An arginine stands on a helix of the M-phase inducer phosphatase from Thelonectria olida, its long, charged side chain adjoining a patch of leucines and a histidine. That patch, with the neighbouring loops and helices, was the site for a nanobody design. Computation supplied every structure here and every verdict on binding; nothing was measured.

The target sequence: MGDESQSKTIGLIPDRAGSGNPILPHFIKPGEAIPRITKETLAGVLRGSDSALLGQVHIIDCRFRYEYDGGHIDQALNYDDHAQLVDRLFKSPGSGAVLVLHCEYSVCRAPRIAGLVRNYDRGLHADSYPDLTYESVYVLDGGYRDFFASYPSLCSPRGYVEMTDGQNWTAYQRLELDRLKLDRLKDKKKRSRLVWPVDGDTVPPLRLRSEQRDKRPRWS

The starting nanobody: EVQLVESGGGLVQAGGSLRLSCAASGSTISDNYMRWYRQAPGKQRELVASISSGGSTDYVDSVKGRFTISRDNAENTLYLQMNSLKPEDTAVYYCWDKDPDSFGRNYWGQGTQVTVSS

Folding the sequences together gives this model.
Amino acid sequence: MGDESQSKTIGLIPDRAGSGNPILPHFIKPGEAIPRITKETLAGVLRGSDSALLGQVHIIDCRFRYEYDGGHIDQALNYDDHAQLVDRLFKSPGSGAVLVLHCEYSVCRAPRIAGLVRNYDRGLHADSYPDLTYESVYVLDGGYRDFFASYPSLCSPRGYVEMTDGQNWTAYQRLELDRLKLDRLKDKKKRSRLVWPVDGDTVPPLRLRSEQRDKRPRWS
Amino acid sequence: EVQLVESGGGLVQAGGSLRLSCAASGSTISDNYMRWYRQAPGKQRELVASISSGGSTDYVDSVKGRFTISRDNAENTLYLQMNSLKPEDTAVYYCWDKDPDSFGRNYWGQGTQVTVSS
């Protein structure tokens, strides 16, 4: 029976990268390139008296607008599209910024968008590897659902609307199907991968299945 | 260019009241995350009160029930109503502002002195 009952320090004392940018307490989920932070770490930043760190942390809610409007982590910005986020992040970069991305569960949307941001950043610095504009990029483990369950007072409004919320979900499925049809037409020139949201009305997948294999490169 | 100017500080007897103002220029504060901090001589700056973009407020335990943070969108001004003041409330009070729609910098005011005599 070990007697190291408390050697784990729950704190928000960030480390610093070689460039001096903050590094939050984090972990690497197997199979993922972007590190994760816990809800306790983020809540501590939002509630802590370290005003410099609070000003450096930017929360990016990757959920759809109706989810965000139904309740979100205070201070969070809403970007459900990686191209808009990339445009915002890299046209006027913030010095020392720490990015925390999340979606509903942080399983699909936020990890994908975080990876795309990092890939774009790597492309900008291809001649100066390993330099990055945003060294500190994290995914909030558990997403908004888990955060709201534990820290509703750090959310505004204090509410939670699911991606699959009735009328909102049906309207979103229509818009997303239209977007995928448009992207498929554009894709004949750009070799992109189509992604279908899970959970919702059954719509036949686009015919990019294994029996119709293209030689186009894949990334994501 | 965003500027925050605090005012309303001064000398007050214990048990008295003051209302601090933080007038903002160069941006609209209506949806911003804003806070009041204070710094007593020889101490670190500490959080006092917060107001979220949606208007939800939070307070440190030592000021709950005595202090009220609010904002007036028409005047573009943040307020801190301080009642039942104690000598330990003596500090320079600072306004802090962050625009949630921007990856821009946070902003600090210059501070206003509050002195509570016993």

Numbering runs sequentially along each chain, without an antibody scheme. Changes always refer to the nanobody.

In the starting model, F103 in CDR3 lay against the target's H58, L77, R88, L89 and L99. R35 in CDR1 and K98 in CDR3 hydrogen-bonded to the target's backbone, while W96 covered target L54.

The first step combined S56->Q in CDR2 with W96->F and K98->I, and was predicted to destabilize the complex. The variant could not be placed reliably. S56 had made no lasting contact, but the other changes shrank the ring over target L54 and removed the amine that bonded to the backbone of target L54 and V57. Either loss could have mattered.

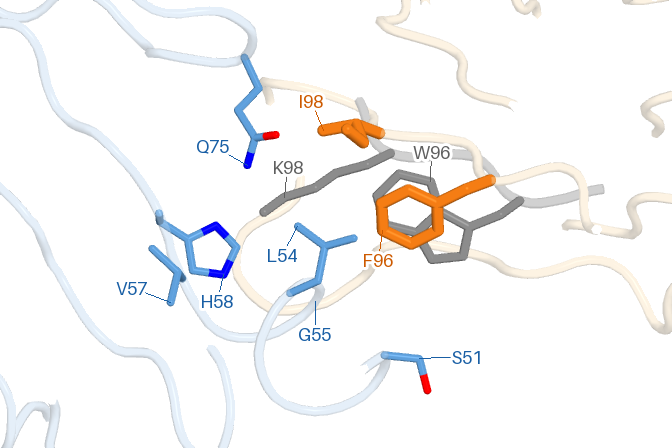
K98->I and W96->F near target L54, V57 and H58, with old side chains gray, new ones orange and target residues blue. Here and below, any dashes link polar atoms that lie close in one sampled model; the text follows the consensus of the predictions, so the two can differ.

S53->G, in CDR2, left predicted binding essentially unchanged. The serine had only grazed target D74, so glycine probably gave up little. The starting design was kept.

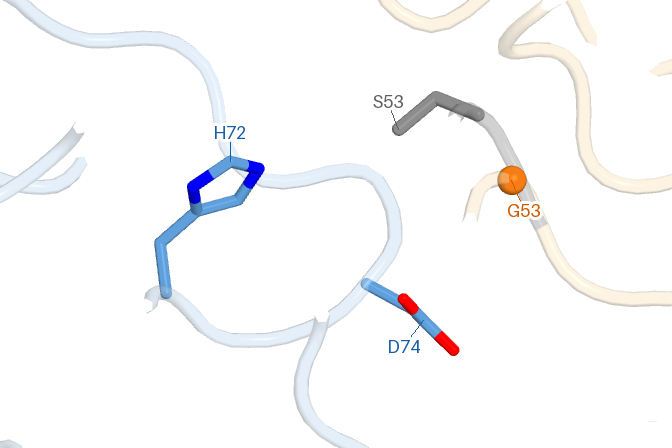
S53->G beside target H72 and D74.

Next came R35->A with S102->A in CDR3, a variant predicted to bind far worse than the best design so far. Its position on the target was uncertain. R35 had reached the backbone of target L46 and leaned on L54, neither likely for alanine. S102 had merely brushed target H58 and R88, making the lost arginine the stronger suspect.

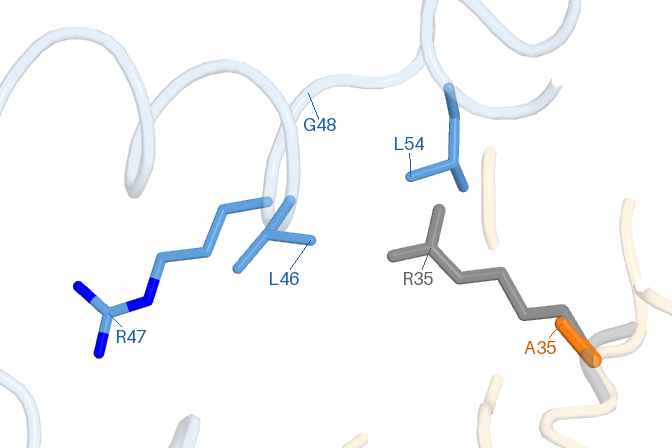
R35->A, laid onto the earlier pose, near target L46, G48 and L54.

S102->L alone stabilized the modelled complex. Leucine settled against target L77, Y79 and R88, and its backbone hydrogen-bonded to H58. The nanobody shifted: D58 gained contact with target S153 and F103 with target P93 and G94, while K98 lost its backbone bonds and Y37 left target S51. A larger nonpolar side chain apparently covered surface that serine could not reach. This became the best design so far.

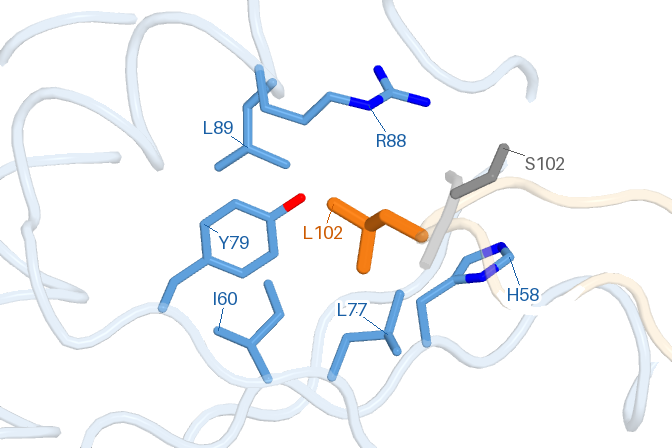
S102->L among target H58, L77, Y79 and R88.

L102->V sharply weakened predicted binding, and no dependable arrangement emerged. Valine is also nonpolar, but it is shorter and branches next to the backbone. It may have fallen short of target L77 and Y79 or constrained the loop; hydrophobicity alone was evidently insufficient.

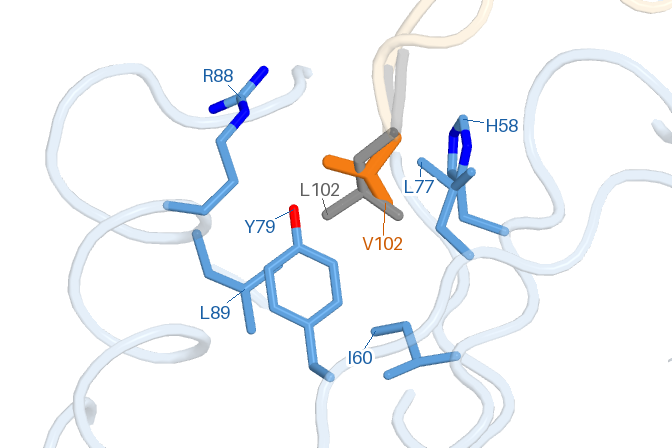
L102->V near target H58, L77 and Y79.

With K98->V and F103->I, the nanobody was expected to bind far worse than the best design so far. The model could not settle its placement. K98 had been only lightly engaged, whereas F103 had occupied a broad pocket including target H58, R88, L89, L99 and Y134. Losing that flat ring seems the likelier cause, though the pair cannot be separated.

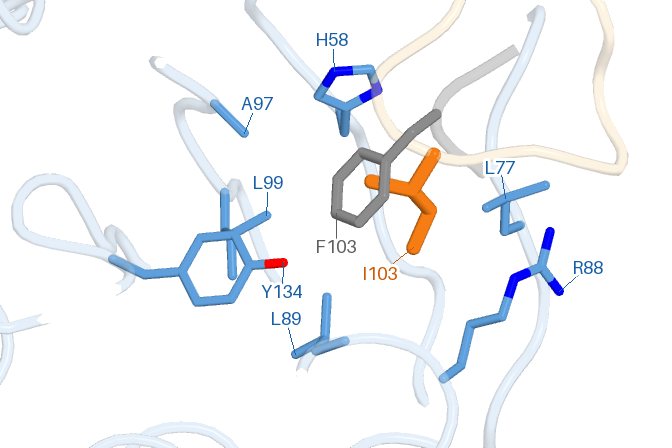
F103->I amid target H58, L89, L99 and Y134.

Y33->E in CDR1, together with D101->L and N106->D in CDR3, greatly destabilized the computed complex, leaving its geometry unresolved. Y33 had rested on target Q75, D101 had formed a salt bridge with target R88, and N106 had been marginal. Besides removing a ring and an ion pair, the changes may have brought unwelcome negative charge near target D74.

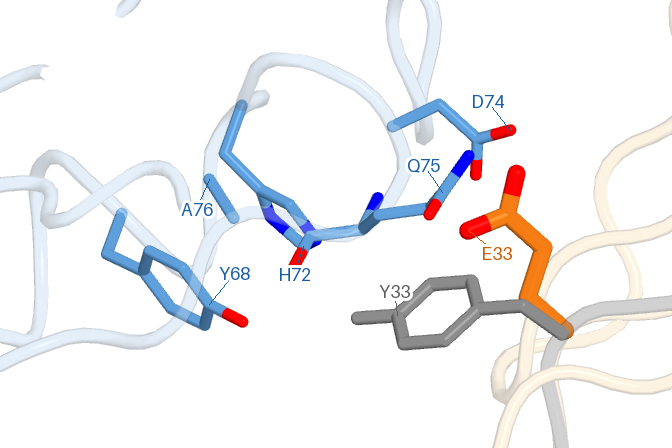
Y33->E, laid onto the earlier pose, near target D74 and Q75.

S52->I with D58->G, both in CDR2, weakened predicted binding severely. S52's hydrogen bond to target S156 gave way to isoleucine pressing on target D74. Glycine lost D58's hydrogen bond to target S153 and its salt bridge to R158, and L102 came away from target Y79. A greasy side chain against a carboxylate was plausibly a poor exchange on this polar edge.

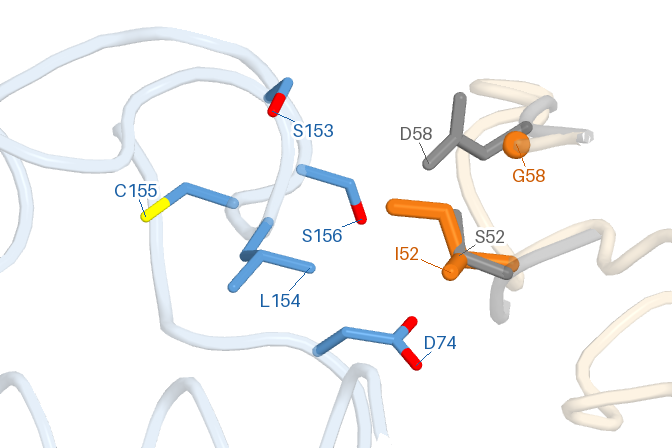
S52->I and D58->G near target D74, S153 and S156, with the old nanobody laid onto the new pose.

The variant carrying D58->S and F103->W was predicted to bind about as well as the best design so far, and was not adopted. Tryptophan kept the pocket contacts and added a hydrogen bond to the backbone of target S92. Serine still bonded to target S153, now through that residue's backbone. The salt bridge, S52's bond and L102's contact with target Y79 disappeared here too, so those losses alone hardly explain the previous result, unless tryptophan compensated.

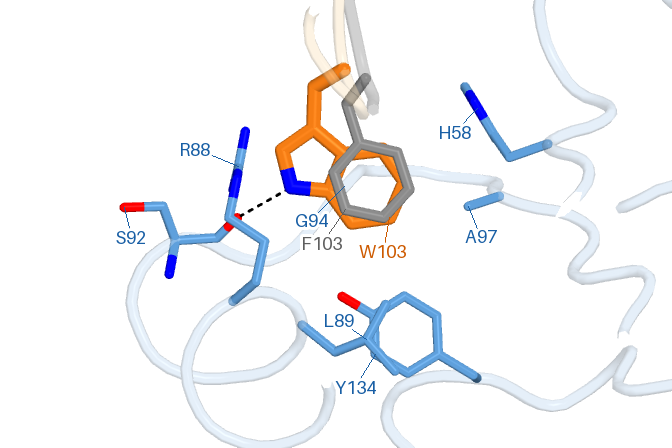
F103->W among target R88, L89, S92 and Y134.

Combining R35->L, L102->D and F103->W strongly destabilized the predicted complex, and no trustworthy placement was found. Tryptophan had just been tolerated, which points toward the other changes. R35 had bonded to the backbone of target L46 and paired with D74, both impossible for leucine, while aspartate put a charge where L102 had met target L77 and Y79.

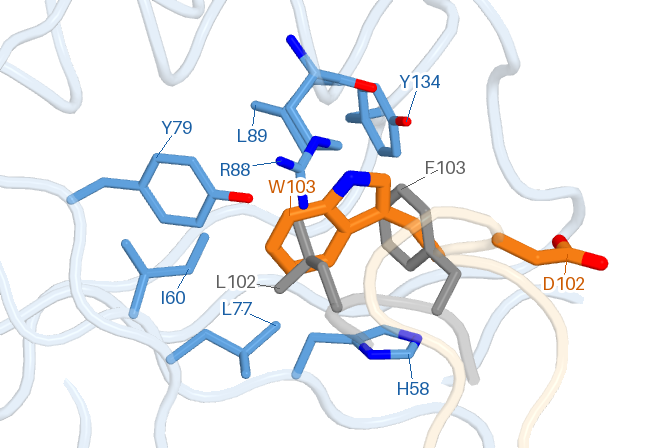
F103->W and L102->D near target H58, L77, Y79 and R88.

Y33->W, R35->Q and S52->E together weakened computed binding drastically. Again the orientation was uncertain. Glutamine lacks the reach and charge R35 had used at target L46 and D74. A bulkier ring at target Q75, or glutamate replacing the serine that bonded to target S156, could also have contributed.

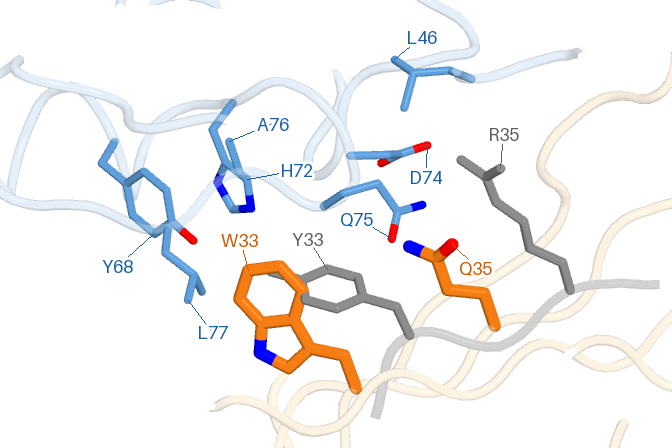
Y33->W and R35->Q near target L46, D74 and Q75.

With K98->I and D101->R, the nanobody was predicted to bind better than the best design so far, and took its place. The lysine had only skimmed target H58 and Q75, whereas isoleucine made a nonpolar contact with target L54. L102 also gained contact with target H58. Better packing may account for the gain, but the contacts do not explain any benefit from R101, which abandoned the salt bridge to target R88 and scarcely reached L77.

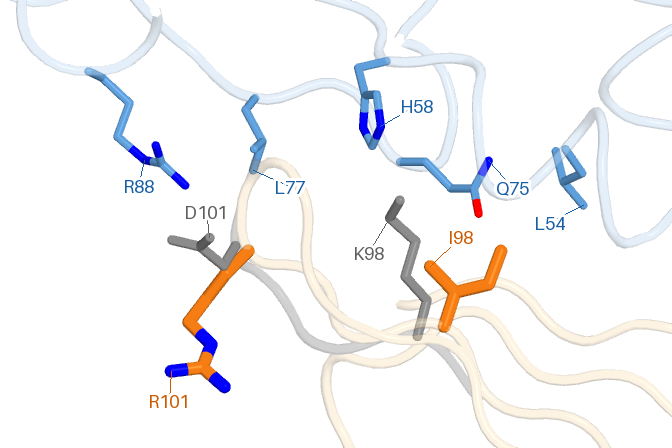
K98->I and D101->R near target L54, L77 and R88.

R35->S, I98->N and F103->L heavily destabilized the modelled complex, which had no well-defined arrangement. The changes removed the arginine bonding to the backbone of target L46 and G48, made the contact with target L54 polar, and took the ring out of the pocket. Any of these might have been enough.

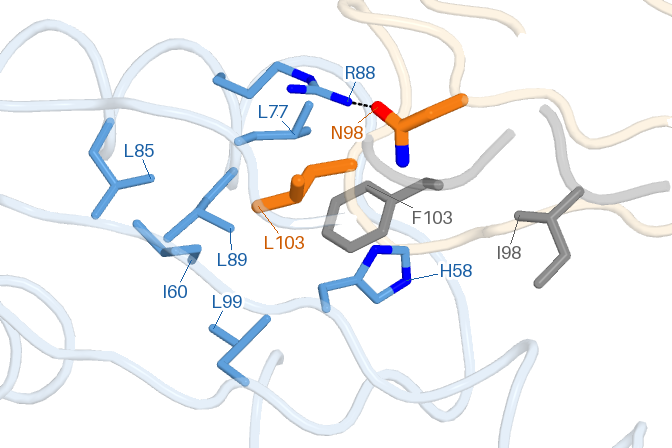
F103->L and I98->N near target H58, L77, L89 and L99.

S53->T, I98->K and the CDR3 change R105->W strengthened predicted binding. Where R105 had found no steady partner, tryptophan lay against target P14 and R16, a suitable surface for a broad ring. T53 hydrogen-bonded to target D74 through both backbone and side chain, and touched Q75. The restored lysine bonded to target Q75 and the backbone of L54 and V57. As the nanobody shifted, the backbones of G54 and P100 gained bonds to target D74 and H58 respectively, while L102 lost contacts with target H58, L77 and R88. No single change can be credited, and all were carried forward.

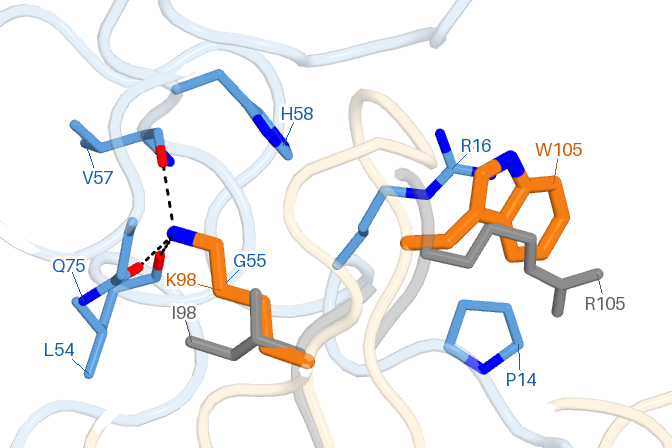
I98->K and R105->W near target P14, R16, L54 and V57, with the old nanobody laid onto the new pose.

The variant with Y33->S, D99->H in CDR3 and N106->T was predicted to bind much like the best design so far, which was retained. Serine hydrogen-bonded to target Q75 but lost tyrosine's contact with L54. H99 found no stable partner, and T106 loosened the contact with target G55. In a shifted pose, L102 again met target H58, L77 and Y79, while G54, W96 and K98 each lost some contact. Gains and losses seemingly balanced.

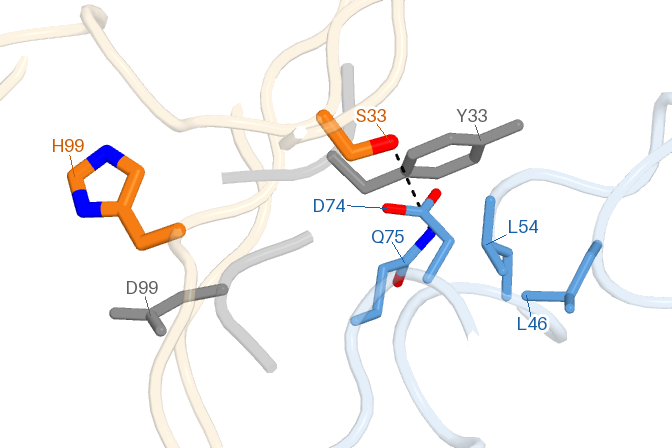
Y33->S and D99->H near target L54, D74 and Q75.

The best design overall carried S53->T, D101->R, S102->L and R105->W, with K98 back in place. It was predicted to bind far better than the start, with a confidently modelled interface.

Its sequence: EVQLVESGGGLVQAGGSLRLSCAASGSTISDNYMRWYRQAPGKQRELVASISTGGSTDYVDSVKGRFTISRDNAENTLYLQMNSLKPEDTAVYYCWDKDPRLFGWNYWGQGTQVTVSS

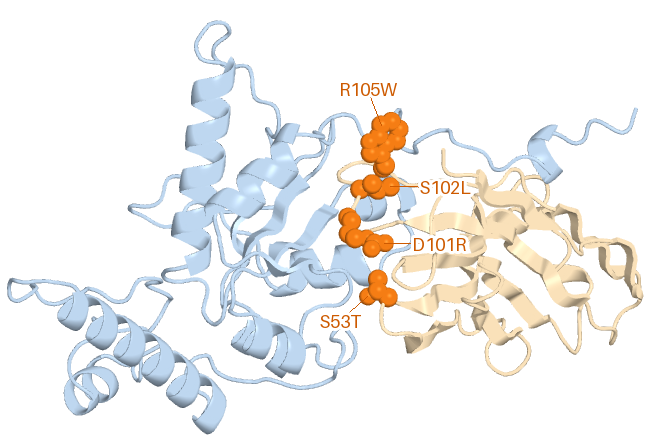
The whole final complex, with the target pale blue, the nanobody pale orange and side chains differing from the start as orange spheres.

For this target, the predictions favor an aromatic at nanobody position 103, in the pocket formed by target H58, L77, R88, L89 and L99. They also favor arginine at 35, long enough to reach the backbone of target L46 and G48. Every variant with an aliphatic at 103 or without R35 fared far worse, although always alongside other changes. Leucine at 102 had the cleanest support, beating both serine and valine when changed alone, even though its own contacts faded in the final pose.

Around this core, the models favor tryptophans at 96 and 105, over target L54 and P14 respectively, and a small hydrogen-bonding residue such as threonine at 53, facing target D74. Position 98 accepted lysine or isoleucine depending on its companions, and neither the ring at 33 nor the salt bridges from 58 and 101 appeared essential. The predictions argue against shortening 35 or 102 and against removing the ring at 103, and more tentatively against bulk at 52 or added acids at 33 and 102.